The binder covers a mostly helical face of the target, a carrier domain-containing protein from Caudoviricetes. Nonpolar side chains lie among acidic ones here, with a neighboring helix and some loop residues at the margins. The binder is a nanobody, numbered sequentially along its chain rather than by an antibody scheme.

Target sequence: MLHINVVTSAVIQCLHALPTPRLNVNVAPFMAQPDTLVLDMGLDSLDWVEFAMALEDYEGIDCEVPDKLVSELVKQAEAQYLTVQQFCELLAARL

Starting nanobody: EVQLVESGGGLVQAGGSLRLSCAASGFTVSRYVNYWYRQAPGKEREWVAAISTGGTTYYADSVKGRFTISRDNSKNTVYLQMNSLKPEDTAVYYCNVRNLRPFEPSEDYWGQGTQVTVSS

Predicted structure:
């Protein structure tokens, strides 16, 4: 089981590594913060695919990320209005 | 130096199959995420498929179940198997590689494309 702070760091770094971040109506910089709603980041399905692939390559994540896990958790996070921190908690419970 | 060369495009009737190849030189394809994109006349370039460094595959909804991305590391080549082709698949197909690792320099390489034409 991975520690939440390892997963949180991995998530934040992988989000920042996305090659084409989308601007949204949130005036804050396009940087993931713990209290940002996942829905508000405005990422499309390819962005989330790239995030999943970046997470797979992340050195601190030394385990296999199950197929479709990221997309499943993103849909949950959007439907339940979860923050990035809450998304990280869900992901850590499943890795 | 660094080069991506697509091949395997051509004219095919609807319902047919083609296999595209993307041969890489100057770098190792398995160290990168590999993509196929396509661009139809008058449309923006759109993502088709990806294969991660670890071999996990992803597809756009419009091609799921019909297209398969794969990689042969011994030949340093990425493939796109296209089955059940439709006229809507007519486009120039491009291979692309990217480094998505946060602590490494961004790298983004494209091939020149190969034409696929699907007739009714």
């Amino acid at each position: 089981m991975l520690h939440i702070n390892v997963v949180t760091s991995a998530v934040i770094q992988c989000l920042h590594a996305l090659p084409t971040p989308r601007l949204n109506v949130n005036v804050a910089p396009f940087m993931a913060q713990p209290d940002t709603l996942v829905l508000d980041m405005g990422l499309d399905s390819l962005d989330w695919v790239e995030f999943a692939m970046a997470l797979e390559d992340y050195e601190g994540i030394d385990c296999e990320v199950p197929d479709k896990l990221v997309s499943e958790l993103v849909k949950q996070a959007e439907a339940q209005y979860l923050t990035v921190q809450q998304f990280c908690e869900l992901l850590a419970a499943r890795l | 130096e660094v080069q991506l060369v697509e091949s395997g495009g051509g004219l095919v009737q609807a319902g047919g199959s083609l296999r595209l190849s993307c041969a890489a030189s100057g770098f190792t394809v398995s160290r990168y995420v590999n993509y196929w994109y396509r661009q139809a006349p008058g449309k923006e370039r759109e993502w088709v498929a990806a294969i991660s460094t670890g071999g996990t595959t992803y597809y756009a909804d419009s091609v799921k179940g019909r297209f398969t991305i794969s990689r042969d590391n011994s030949k340093n080549t990425v493939y796109l198997q296209m089955n059940s082709l439709k006229p809507e698949d007519t486009a120039v197909y491009y291979c692309n590689v990217r480094n998505l690792r946060p602590f490494e320099p961004s790298e983004d390489y494209w091939g020149q494309g190969t034409q696929v034409t699907v007739s009714s």

All structures and outcomes here are model predictions, untested by experiment.

At the start, the binder's Val33, Tyr35, Ala50, Ser52, Tyr58 and Leu100 gather around the target's Met53. Its CDR2 loop hydrogen-bonds to the target's Glu56 and Asp57, while CDR3 supplies salt bridges and reaches the neighboring helix. Each candidate carries one or more swaps in the binder and is compared with the current lead, initially the starting nanobody.

For Leu100→Ile/Pro102→Lys, the predicted binding outlook is strongly negative. Both swaps lie in CDR3, where Leu100 rests against the target's Pro19, Glu50, Met53 and Ala54, and Pro102 against its Gln13, Cys14, Ala17 and Tyr58. The candidate has no reliable placement on the target. A long, charged lysine may suit proline's largely nonpolar site poorly, but either swap could be responsible.

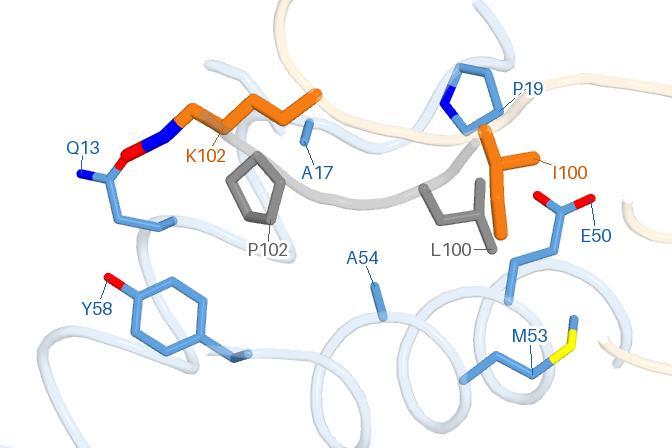
Leu100→Ile/Pro102→Lys near the target's Ala17, Pro19, Met53 and Tyr58, with old side chains gray, new ones orange and target residues blue. Dashes in these pictures mark polar contacts in a single prediction; the description keeps to bonds found in a majority of the models.

Ile51→Thr/Thr56→Pro is predicted to bind far more loosely than the current lead. In CDR2, Ile51 only grazes the target's Met53, and Thr56 its Glu56 and Asp67, yet the candidate finds no dependable binding position. Such faint contacts do not explain the loss. Proline's backbone constraint or the removal of isoleucine's nonpolar bulk may distort the loop.

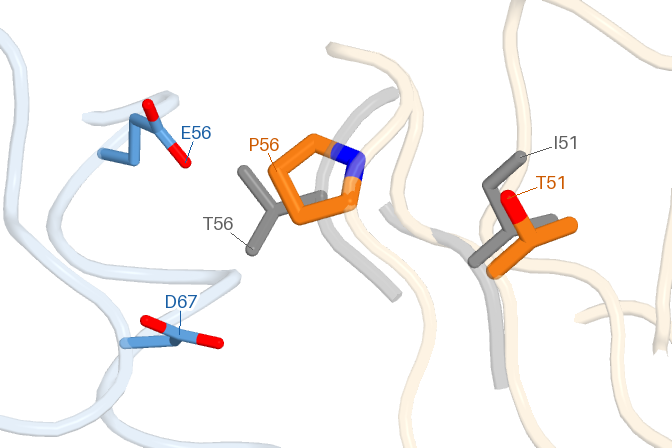
Ile51→Thr/Thr56→Pro, with the target's Glu56 and Asp67.

With Tyr35→Phe, modelled binding holds steady, and the lead stays as it is. Removing the hydroxyl from this CDR1 residue costs a hydrogen bond to the target's Glu50. The ring still lies against Glu50 and Met53, and both it and the binder's Tyr37 now touch the target's Leu46. Added nonpolar contact plausibly offsets the lost bond.

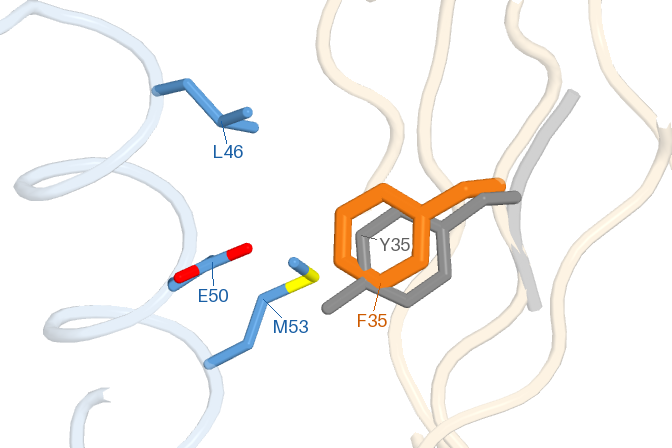
Tyr35→Phe beside the target's Leu46, Glu50 and Met53.

Leu100→Arg brings a large predicted loss of affinity. Leucine's contacts around the target's Met53 and Ala54 give way to no clear binding arrangement. Although the target's Glu50 offers a negative charge nearby, arginine is probably too long and polar for this spot.

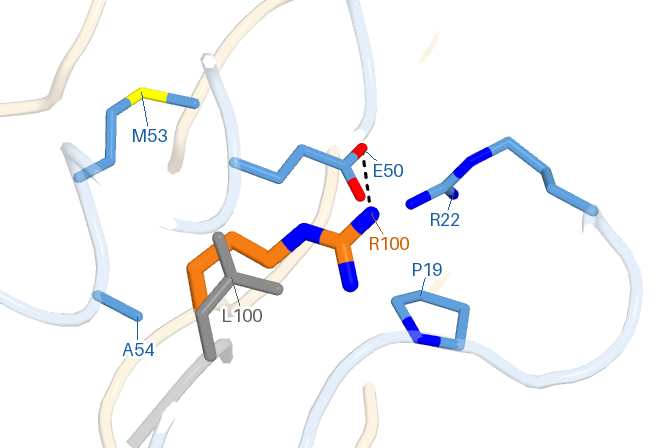
Leu100→Arg among the target's Pro19, Arg22, Glu50, Met53 and Ala54.

For Ser52→Trp/Thr56→Asn/Pro102→Ser, the computed outlook is much poorer, and the nanobody sits differently on the target. Ser52 touches the target's Met53 and hydrogen-bonds to Glu56, whereas Trp52 lands on Leu23, Val27 and Asp40. The binder's Asn56 has no lasting contact. Its Ser102 leaves proline's site and hydrogen-bonds to the target's Leu43, Ser45, Trp48 and Glu78. Tryptophan may be too bulky for the original fit, though its effect is not isolated.

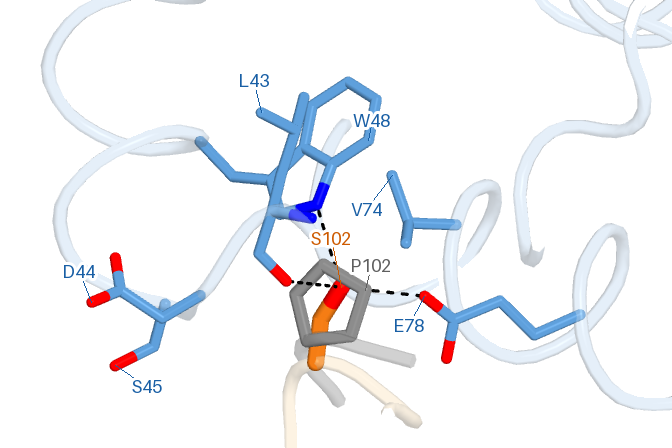
Pro102→Ser in superimposed designs, with the target's Leu43, Asp44, Ser45, Trp48 and Glu78.

Leu100→Ile, on its own, is expected to bind far more loosely than the current lead. No convincing complex replaces leucine's fit against the target's Pro19, Glu50, Met53 and Ala54. This swap alone could therefore account for the first candidate's result. The two side chains are equally large and similarly nonpolar, so shape probably matters here.

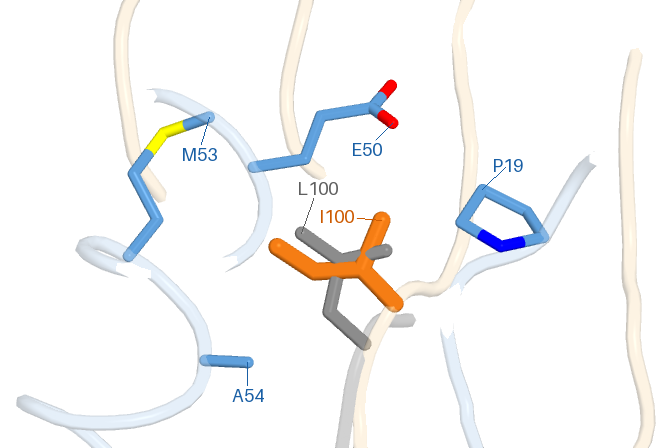
Leu100→Ile beside the target's Pro19, Glu50, Met53 and Ala54.

With Ser52→Arg/Thr53→Ile/Tyr58→Asn, predicted binding weakens sharply, and the nanobody cannot be placed with confidence. These CDR2 swaps remove the hydroxyls of Ser52 and Thr53, which bond to the target's Glu56 and Asp57 respectively. They also remove the binder's ring over the target's Val49 and Met53. Polar and nonpolar matches go together, so their effects cannot be separated.

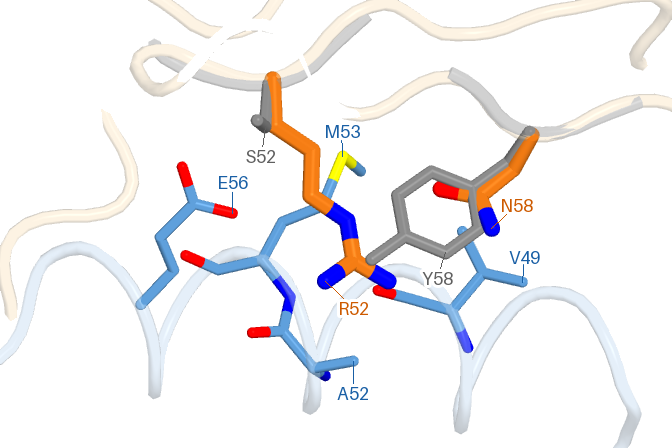
Ser52→Arg/Tyr58→Asn overlaid on the lead, with the target's Val49, Ala52, Met53 and Glu56.

Thr56→Leu/Leu100→Ala gives a steep drop in expected affinity, with no well-defined complex. Leucine puts a nonpolar group where threonine skims the target's acidic Glu56 and Asp67. Alanine may be too short to maintain Leu100's contact with the target's Met53 and Ala54. Either could contribute.

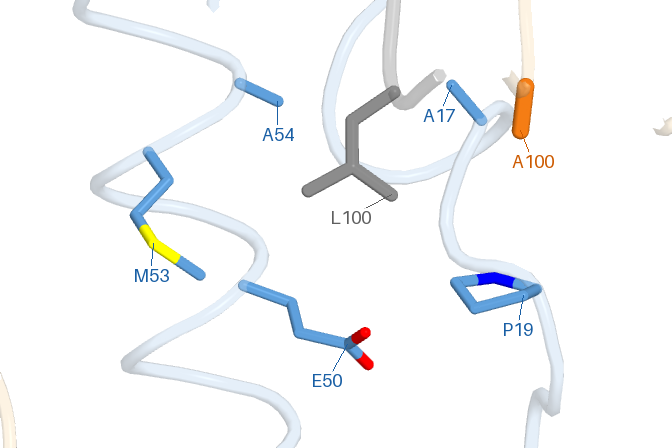
Leu100→Ala overlaid on the lead, with the target's Pro19, Glu50, Met53 and Ala54.

For Val33→Thr, the predicted outlook is neutral, and the swap is not kept. Both side chains at this CDR1 position lean on the target's Met53. Threonine has nearly valine's shape, which apparently preserves the contact despite the added hydroxyl.

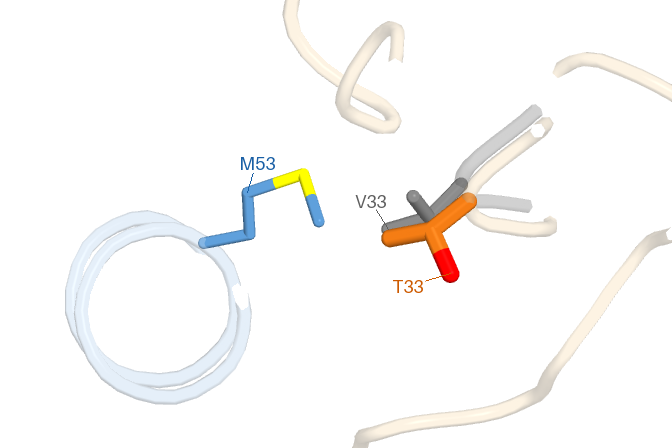
Val33→Thr next to the target's Met53.

Gly54→Lys/Leu100→Val is predicted to bind more tightly and becomes the current lead. Glycine hydrogen-bonds to the target's Glu56 through its own backbone. Lysine lies along that glutamate and bonds to the target's backbone there, while the binder's Thr56 gains a hydrogen bond to Glu56 too. Val100 rests on the target's Ala54, a smaller footprint than leucine's.

A positive side chain plausibly suits this acidic edge, but neither swap is tried alone. Valine branches next to the backbone just as isoleucine does, so branching alone cannot explain the result for Leu100→Ile. Valine's smaller size or the accompanying lysine may make the difference.

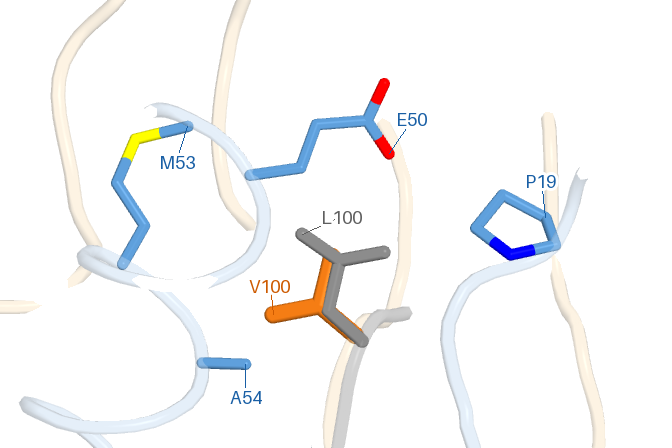
Leu100→Val near the target's Pro19, Glu50, Met53 and Ala54.

With Ala50→Arg/Thr53→Asn/Thr56→Lys, modelled binding weakens greatly, and no trustworthy placement emerges. In the lead, Ala50 touches the target's Met53, while Thr53 and Thr56 hydrogen-bond to the target's Asp57 and Glu56. Arginine may crowd the methionine, and the other swaps may disturb those bonds. Extra positive charge is evidently not enough, even on an acidic surface.

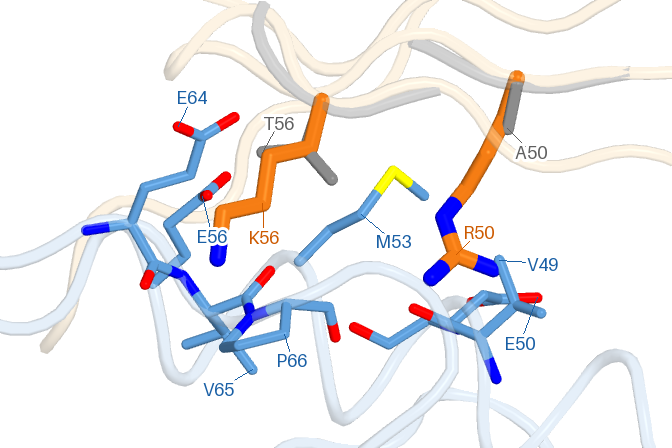
Ala50→Arg/Thr56→Lys overlaid on the lead, with the target's Val49, Glu50, Met53 and Glu56.

Thr53→Arg/Lys54→Asn carries a large predicted affinity loss. Arginine trades threonine's hydrogen bond and close fit with the target's Asp57 for a salt bridge, and asparagine hydrogen-bonds to the target's Glu56. Meanwhile, the binder's Tyr35 and Ala50 lose the target's Met53, and its framework Trp47 loses Val49. The new polar links seem to come at the expense of the nonpolar center.

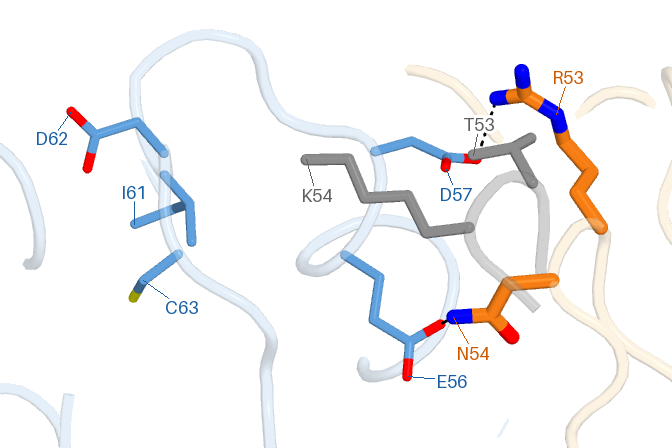
Thr53→Arg/Lys54→Asn, with the target's Glu56, Asp57, Asp62 and Cys63.

For Tyr35→Phe, now in the design carrying Lys54 and Val100, the predicted outlook is positive, and this becomes the current lead. Tyrosine here touches the target's Glu50 and Met53 without its earlier hydrogen bond, so the hydroxyl may cost little to remove. Phenylalanine keeps both contacts and adds Leu46. Farther away, the binder's Lys54 gains a salt bridge to the target's Asp62 and touches Cys63. The same swap can fare differently once other positions have changed.

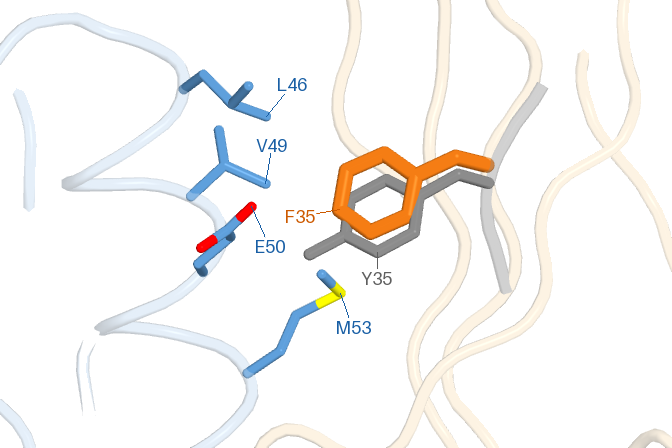
Tyr35→Phe among the target's Leu46, Val49, Glu50 and Met53.

Val33→Tyr is predicted to bind about as well as the current lead and is not kept. Tyrosine extends valine's contact with the target's Met53 to Ala54 and Asp57, hydrogen-bonding to Asp57 and the Met53 backbone. However, the binder's Val100 loses its hold on Met53 and Ala54, and its Arg101 no longer lies against Asp57. The ring appears to take over surface its neighbors already cover.

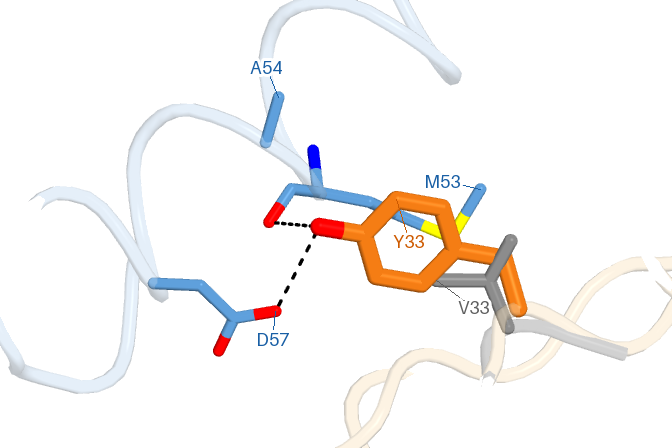
Val33→Tyr beside the target's Met53, Ala54 and Asp57.

With Thr53→Ile/Pro102→Gln, expected binding weakens greatly. Isoleucine cannot make threonine's hydrogen bond to the target's Asp57 and hardly reaches it. Glutamine bonds to the target's Gln13 and keeps contact with its Tyr58, but gives up Cys14 and Ala17. The binder's Lys54 also withdraws from the target's Asp62, Cys63 and Glu64, bonding to the Glu56 backbone instead. Each swap arguably has the opposite polarity to what its site favors.

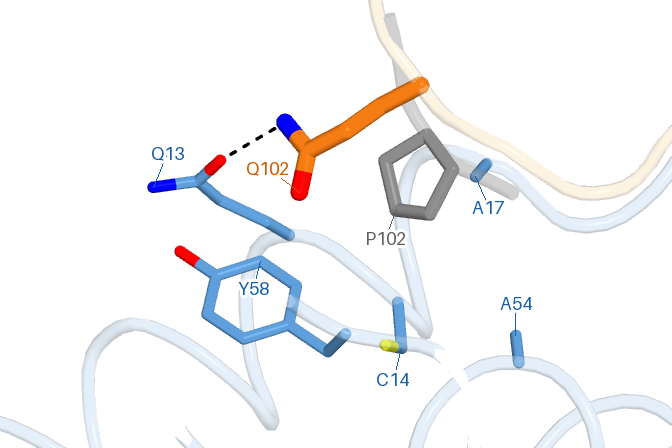
Pro102→Gln, with the target's Gln13, Cys14, Ala17 and Tyr58.

Phe35→Ile/Pro102→His/Phe103→Leu lowers predicted affinity. Ile35 retains the target's Leu46 and Glu50 but misses Met53. His102, like glutamine before it, bonds to the target's Gln13 while leaving Cys14 and Ala17, and Leu103 fails to sustain phenylalanine's contact with Gln13. The binder's Lys54 also loses its salt bridge to the target's Asp62. Reduced nonpolar coverage is a plausible cause, though no single swap can be blamed.

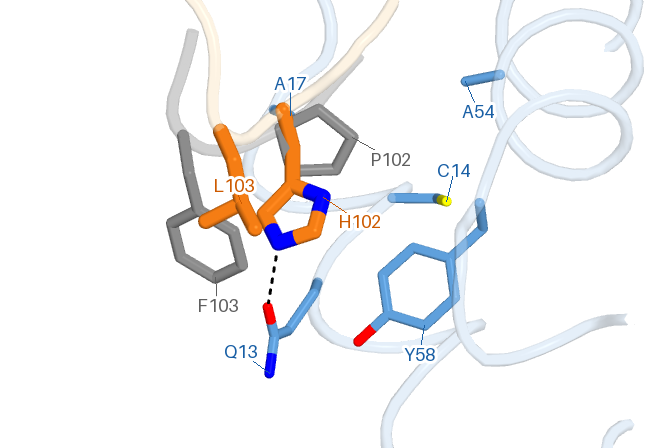
Pro102→His/Phe103→Leu near the target's Gln13, Cys14, Ala17 and Tyr58.

For Val29→Phe/Tyr58→Phe/Pro102→Val, the computed binding outlook is positive, and the candidate becomes the current lead. Position 29 in CDR1 makes no sustained target contact with either side chain. The binder's Phe58 gives up tyrosine's hydrogen bonds to the target's Glu56 and Val65 backbone but still covers Val49, Ala52, Met53 and Asp67. Val102 keeps proline's contacts with the target's Cys14, Ala17 and Tyr58 and adds Gln13.

Elsewhere, the binder's Phe35 gains the target's Val49, and its Phe103 gains the target's Tyr58. The binder's Tyr37 leaves the target's Leu46, and its Arg101 loses the salt bridge to Asp57. Better nonpolar fit may outweigh these losses, but the credit belongs to the swaps as a group.

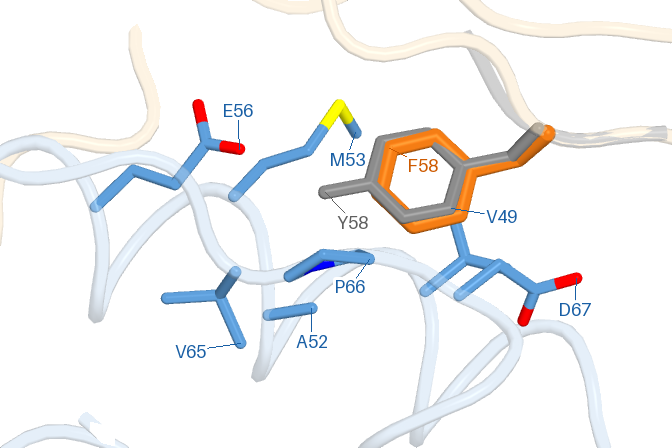
The binder's Tyr58→Phe, with the target's Val49, Ala52, Met53, Glu56, Val65 and Asp67.

This design is the best overall, carrying Val29→Phe/Tyr35→Phe/Gly54→Lys/Tyr58→Phe/Leu100→Val/Pro102→Val. It is predicted to bind far better than the starting nanobody, with a confidently modelled interface.

Final nanobody: EVQLVESGGGLVQAGGSLRLSCAASGFTFSRYVNFWYRQAPGKEREWVAAISTKGTTFYADSVKGRFTISRDNSKNTVYLQMNSLKPEDTAVYYCNVRNVRVFEPSEDYWGQGTQVTVSS

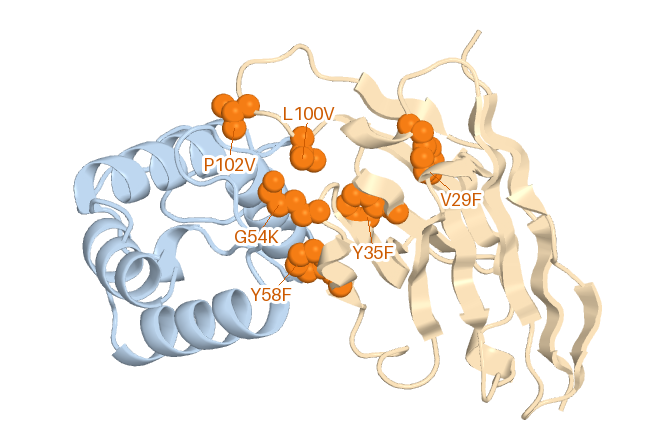
The whole final complex, with the target pale blue, the binder pale orange and side chains that differ from the start as orange spheres.

The predictions favor a close, largely nonpolar cover over the target's Leu46, Val49, Met53 and Ala54. The binder provides it with aromatic Phe35, Trp47 and Phe58 and compact Val33, Ala50 and Val100. Position 33 tolerates threonine or tyrosine, whereas position 100 is selective even among nonpolar side chains. At the target's Gln13, Cys14, Ala17 and Tyr58, the favored arrangement is a compact nonpolar residue at binder position 102, valine or proline, beside Phe103.

Around the acidic rim, the favored design uses small hydroxyl side chains: Ser52 and Thr56 for the target's Glu56, and Thr53 for its Asp57. The binder's Lys54, Lys64 and Arg98 form salt bridges with the target's Asp62, Asp67 and Glu50 respectively. The predictions argue against isoleucine or arginine at binder position 100. Less firmly, because these swaps come only in combinations, they also discourage bulky residues at 50 and 52, replacing Thr53 or Thr56, and polar residues at 102.